The starting design is a 76-residue minibinder against a DUF1572 domain-containing protein from Bacteroidota. All structures and outcomes here are model predictions, untested by experiment.

Target sequence: MDPAYHREFKAQAIFRMEEKRTHIAKCLHQLDETELWWRPNASSNSVGNLLLHLAGNIGQYILSSLANQPDTRQRAAEFAATDGFRKAEAWELLDTTISQACAAIAACPAGEMLRVRKVQGFEFSGLGVVLHVVEHLSYHTGQIAYLVKWRQDQPLGLYDDFDLNTLNEPD

Starting design: MEKLYPGRNGMEYSEEEIEDVLDYYVKRFKEEIKELKKSGDADKWIKKQFDINYGISKEDMKDVLKMFRERVKKLD

The binder's first helix lies across a largely helical face of the target. Binder Glu17, Val21, Tyr24, Tyr25 and Phe29 cover the target stretch from Ser99 to Pro109, which presents several small alanines. Binder Glu16, Asp20 and Arg28 form salt bridges with target Arg7, Lys10 and Asp95, respectively. Tyr54, on the binder's second helix, reaches target Ala103 and Ala107, while binder Asn9 and Met11 meet target Asn68 and Pro109. Each variant is compared with the parent sequence, the best design up to that point.

## Variant 1: position 28

Arg28→Asn is predicted to weaken binding sharply. In the parent sequence, this first-helix arginine pairs with target Asp95 and hydrogen-bonds to target Ser99, despite lying against the like-charged target Arg21. The variant has no reliable placement, so its contacts are unknown, but short, neutral asparagine probably lacks the reach and charge needed.

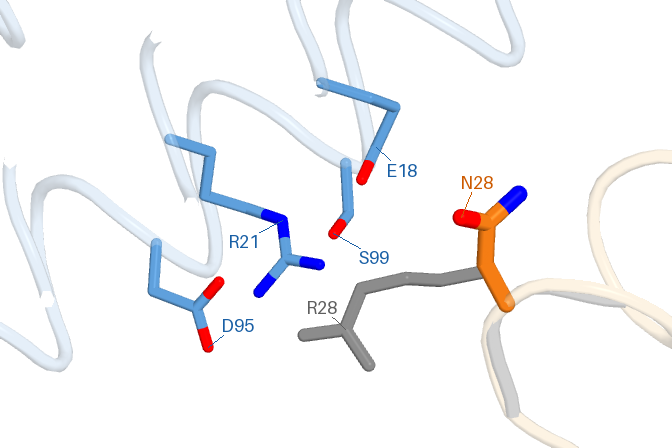
Arg28→Asn overlaid on the parent pose near target Glu18, Arg21, Asp95 and Ser99, with the old side chain gray, the new one orange and target residues blue. In every panel, a dashed line is a polar contact in that particular model; the text follows the consensus of the predictions, so the two can differ.

## Variant 2: position 11

With Met11→Ile, computed binding goes down. Both side chains extend from the binder's second strand to target Pro109 and Glu112, so the contacts do not explain the loss. Flexible methionine may simply fit better than branched isoleucine.

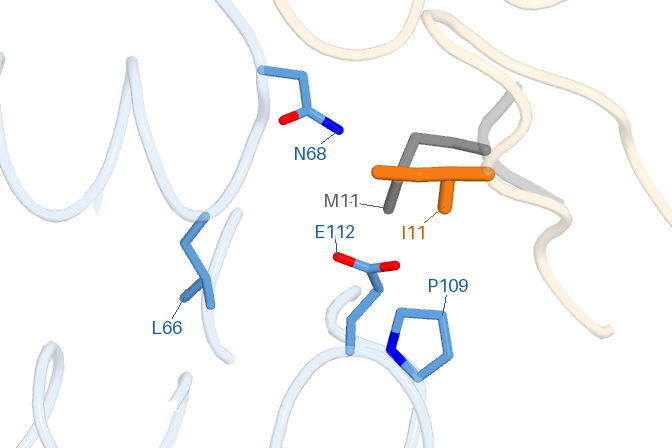
Met11→Ile beside target Leu66, Asn68, Pro109 and Glu112.

## Variant 3: positions 9, 21 and 24

Asn9→Pro/Val21→Ile/Tyr24→Gln is expected to reduce affinity greatly, and the complex cannot be modelled with confidence. Previously, binder Asn9 hydrogen-bonded to the backbone of target Asn68, and Val21 rested on target Ala106 and Ala107. Binder Tyr24 spanned target Ile14, Ser99, Cys102 and Ala103 while bonding to target Glu18. Losing that ring is a plausible cause, though the edits cannot be separated.

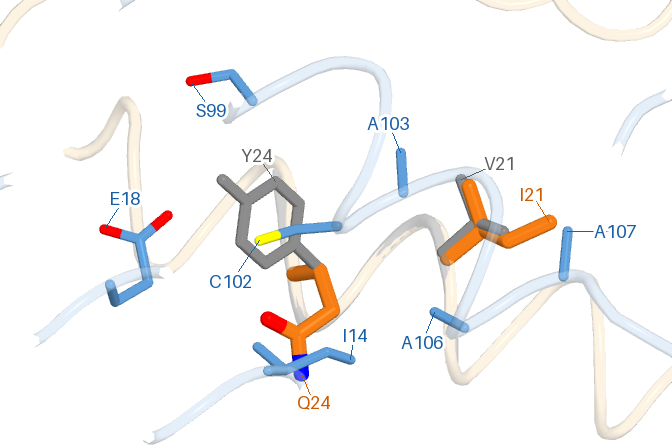
Tyr24→Gln and Val21→Ile overlaid on the parent pose near target Ile14, Glu18, Ala103 and Ala107.

## Variant 4: position 17

The modelled interface improves with Glu17→Asp. Glutamate lay against target Ala107 and Pro109; aspartate keeps the Ala107 contact and forms a salt bridge with target Lys10, suggesting that the shorter acid places its charge better. Binder Val21 also reaches target Ala103, although binder Tyr54 loses its hydrogen bond there. This variant becomes the parent sequence.

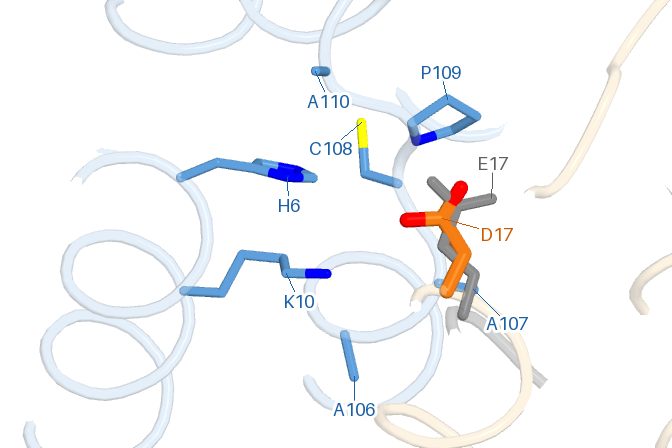
Glu17→Asp among target Lys10, Ala106, Ala107 and Pro109.

## Variant 5: position 52

Ile52→Ser leaves computed binding essentially unchanged. Neither side chain at this second-helix position makes lasting contact with the target, which probably explains the indifference. The parent sequence is retained.

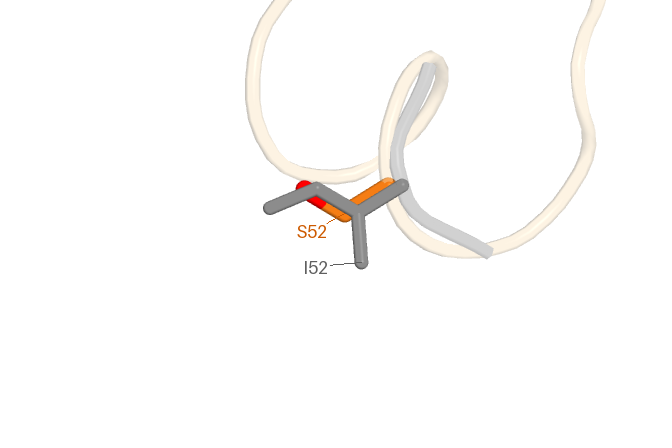
Ile52→Ser, with no target residue near enough to show.

## Variant 6: position 8

Arg8→Tyr is expected to make little difference to affinity. On the binder's first strand, neither residue engages the target consistently. Neighboring Asn9 gains packing against target Asn68 without evident benefit, and the edit is set aside.

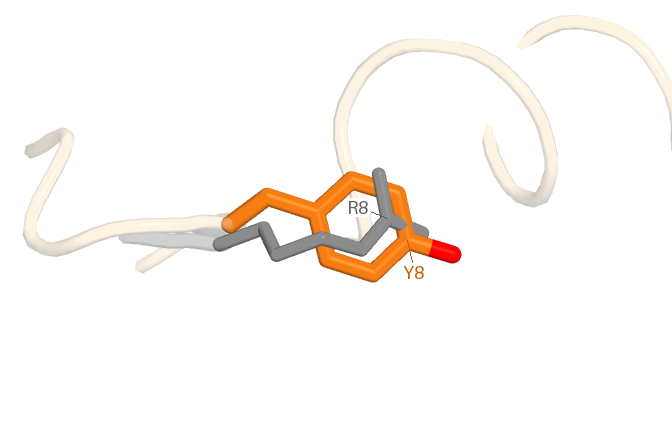
Arg8→Tyr, with no target residue within drawing range.

## Variant 7: positions 12, 17 and 53

The Glu12→Lys/Asp17→Ala/Asn53→Gln variant is predicted to bind more weakly. Binder position 12 only grazes target Pro109 either way. Binder Gln53 gains packing and a hydrogen bond at target Gln100, but Ala17 cannot keep the salt bridge to target Lys10. Binder Met11, Tyr13 and Arg28 also lose contacts, and together these losses may outweigh the gains.

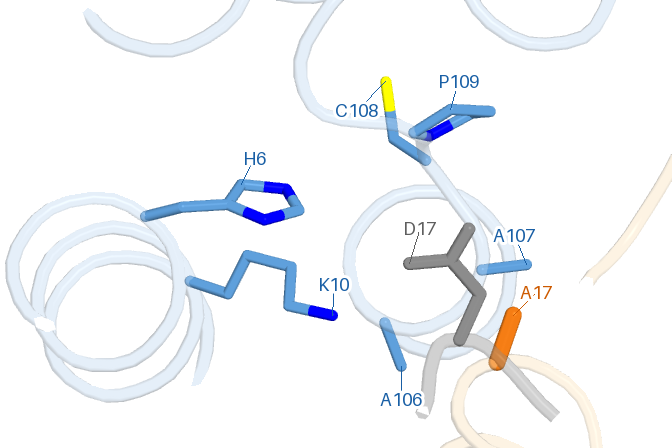
Asp17→Ala near target Lys10, Ala106, Ala107 and Pro109.

## Variant 8: positions 21, 52 and 54

Val21→Ala/Ile52→Ser/Tyr54→Phe is predicted to strengthen binding. Binder Ala21 only brushes the target alanines that valine pressed against, and Ser52 lightly touches target Gln69 and Gln100. Binder Phe54 covers target Ala103, Ala104 and Ala107, where tyrosine packed against Ala107 alone. Binder Arg8 now reaches target Asn68 and Gln69.

A nonpolar ring suits an alanine patch, and a smaller residue 21 may let it settle closer, but no single edit can be credited. The gain comes despite losing the bridge from binder Asp17 to target Lys10 and the bond from binder Arg28 to target Ser99. All three edits are carried forward.

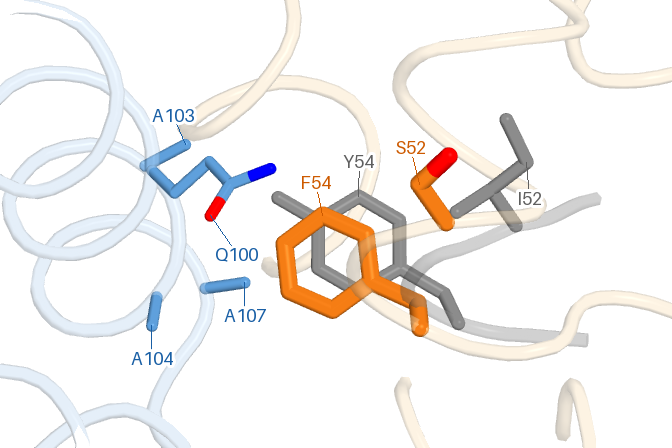
Tyr54→Phe and Ile52→Ser with target Gln100, Ala103, Ala104 and Ala107.

## Variant 9: positions 17, 29 and 52

Computed binding goes down steeply with Asp17→Glu/Phe29→Val/Ser52→Asn. Binder positions 17 and 52 keep their partners, but Val29, on the first helix, loses the contact phenylalanine had with target Ser99. Binder Arg8 also loses its backbone hydrogen bond to target Asn68. The missing ring may matter, although these changes hardly account for so large a drop.

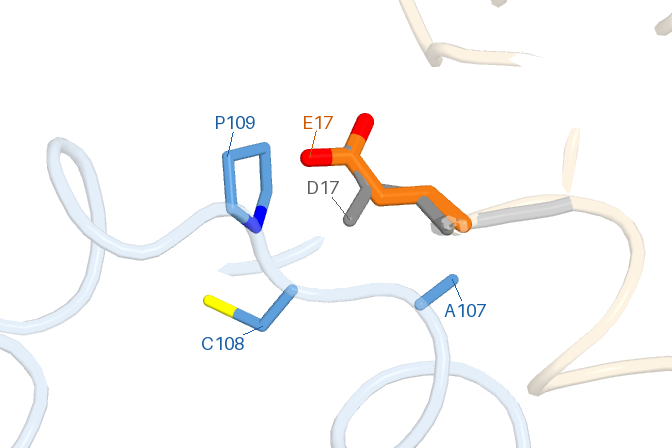
Asp17→Glu beside target Ala107, Cys108 and Pro109.

## Variant 10: position 8

On the current parent sequence, Arg8→Tyr is expected to enhance affinity. Tyrosine takes over arginine's packing against target Asn68 and Gln69, and binder Met11 gains target Ala67, though binder positions 8 and 9 each give up a hydrogen bond to target Asn68. The same edit was neutral in variant 6, so the ring probably helps only once this strand lies against the target loop. Tyr8 joins the parent sequence.

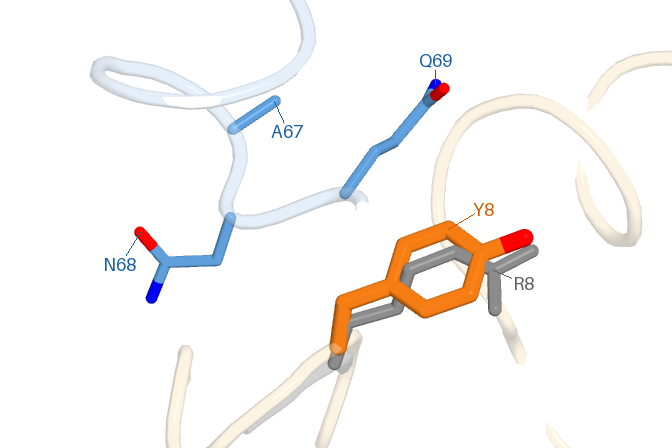
Arg8→Tyr next to target Ala67, Asn68 and Gln69.

## Variant 11: positions 17, 24 and 53

Asp17→Tyr/Tyr24→Leu/Asn53→Gln is predicted to bind far more weakly, with no dependable binding geometry. In the parent sequence, binder Asp17 sits against target Ala107 and Pro109, Tyr24 bonds to target Glu18, and Asn53 now bonds to target Gln69 and Gln100. Added bulk at 17, the missing hydroxyl at 24 or a longer amide at 53 could each be disruptive.

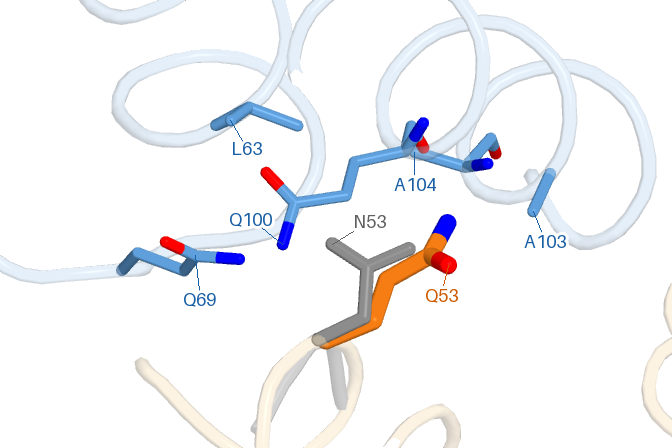
Asn53→Gln overlaid on the parent pose near target Leu63, Gln69, Gln100 and Ala104.

## Variant 12: positions 25, 28 and 54

Under Tyr25→Leu/Arg28→Ile/Phe54→Leu, the modelled interface deteriorates. Binder Leu25 preserves the contact with target Ala103. However, binder Arg28 had been bridging target Glu18 and Asp95, whereas isoleucine merely skims Glu18. Of the target alanines under Phe54, leucine retains only Ala104. Lost charge pairing and reduced coverage may both contribute.

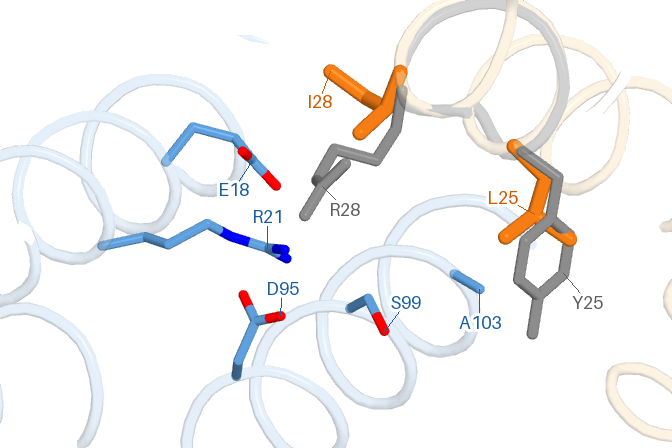
Arg28→Ile and Tyr25→Leu with target Glu18, Arg21, Asp95 and Ala103.

## Variant 13: positions 21, 28 and 29

Ala21→Phe/Arg28→Lys/Phe29→Tyr is expected to reduce affinity substantially. Binder Lys28 pairs with target Glu18 but no longer Asp95, and Tyr29 has only a faint hold on target Ser99. Binder Phe21 contacts target Ala103, Ala106 and Ala107 more fully than alanine did, yet binder Asp17, Asp20 and Tyr24 each lose packing. The bulky ring may be wedging the helix away, though its effect is not isolated.

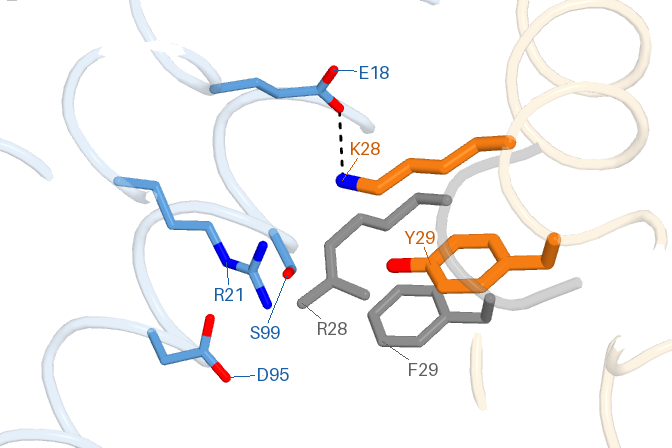
Arg28→Lys and Phe29→Tyr near target Glu18, Arg21, Asp95 and Ser99.

## Variant 14: position 53

Asn53→Leu is predicted to weaken binding. Leucine keeps the binder's backbone hydrogen bond to target Gln69 and adds packing against target Ala103 and Ala104. It cannot reproduce the amide's bonds to target Gln69 and the backbone of Gln100, which appear to be worth more than the extra nonpolar contact.

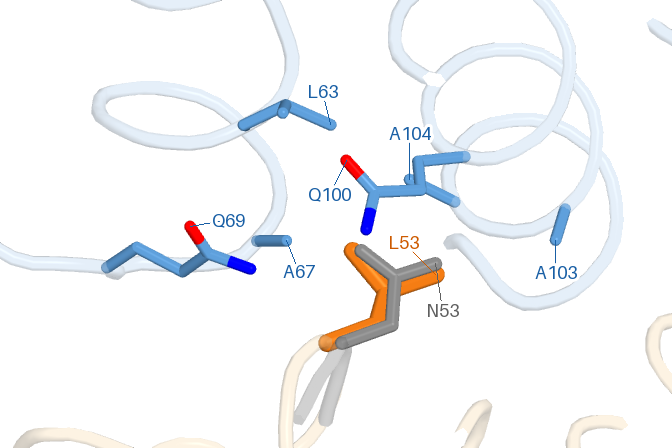
Asn53→Leu among target Gln69, Gln100, Ala103 and Ala104.

## Variant 15: position 24

With Tyr24→Leu alone, computed binding goes down markedly. Leucine still meets target Ile14, Cys102 and Ala103 and adds Ala106, but loses target Ser99 and the hydrogen bond to target Glu18. Binder Arg28 loses its salt bridge to Glu18 too, suggesting that tyrosine helps organize that polar cluster. This edit could account for much of the drop in variant 11.

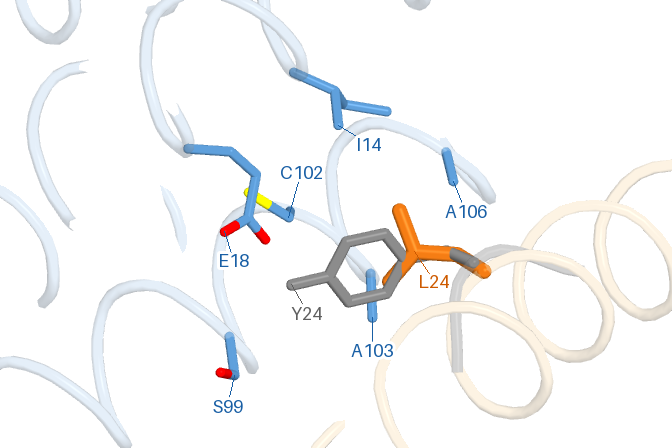
Tyr24→Leu with target Ile14, Glu18, Ser99, Cys102 and Ala103.

## Variant 16: positions 24, 52 and 53

The modelled interface deteriorates with Tyr24→His/Ser52→Thr/Asn53→Asp. Binder His24 stays on target Cys102 and Ala103 and adds Ala106, but misses target Ile14, Glu18 and Ser99. Binder Thr52 remains peripheral. Binder Asp53 bonds to target Gln100 but loses the side-chain bond to target Gln69, and binder Asp17, Asp20 and Phe29 shed contacts. Histidine's shorter reach and aspartate's lack of a side-chain donor are both plausible causes.

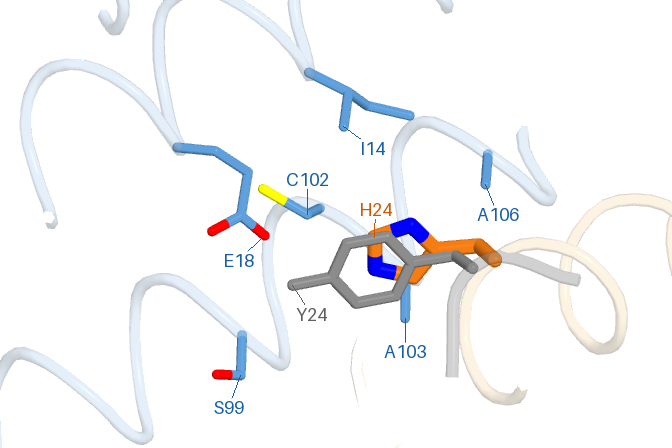
Tyr24→His near target Ile14, Glu18, Cys102, Ala103 and Ala106.

## What this target wants

The best design overall is variant 10, carrying Arg8→Tyr/Glu17→Asp/Val21→Ala/Ile52→Ser/Tyr54→Phe. It is predicted to bind much more tightly than the starting design, with a confidently modelled interface.

Final sequence: MEKLYPGYNGMEYSEEDIEDALDYYVKRFKEEIKELKKSGDADKWIKKQFDSNFGISKEDMKDVLKMFRERVKKLD

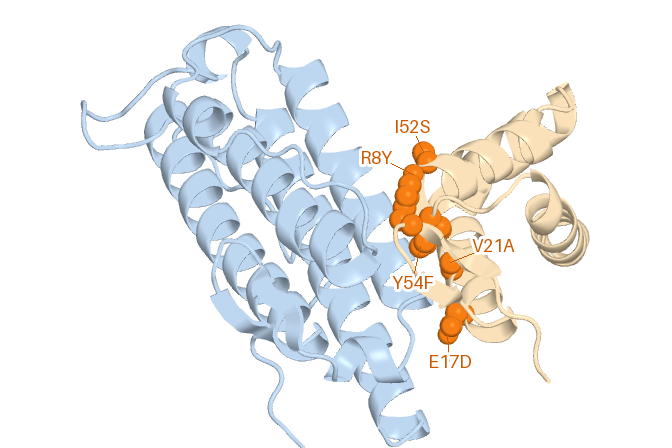
The final complex, with the target pale blue, the binder pale orange and side chains that differ from the start as orange spheres.

The predictions favor tyrosine at binder position 24, combining a broad ring with a hydrogen bond to target Glu18, and arginine at 28, spanning target Glu18 and Asp95. At binder position 53 they favor asparagine, bonding to target Gln69 and Gln100. Every variant replacing one of these fared worse.

Around that core, they favor methionine at binder position 11, a short acid at 17, and tyrosine at 8 once it can reach target Asn68 and Gln69. Binder Asp20 supplies a salt bridge to target Lys10, though it was never varied. The target's alanine patch appears to suit phenylalanine at binder position 54 with a small residue at 21, and target Ser99 suits phenylalanine at binder position 29, but that evidence comes only from combined edits.

The predictions argue against trading well-placed polar groups for hydrophobic packing, shortening the side chains at binder positions 24 and 28 and, more tentatively, adding bulk at 21.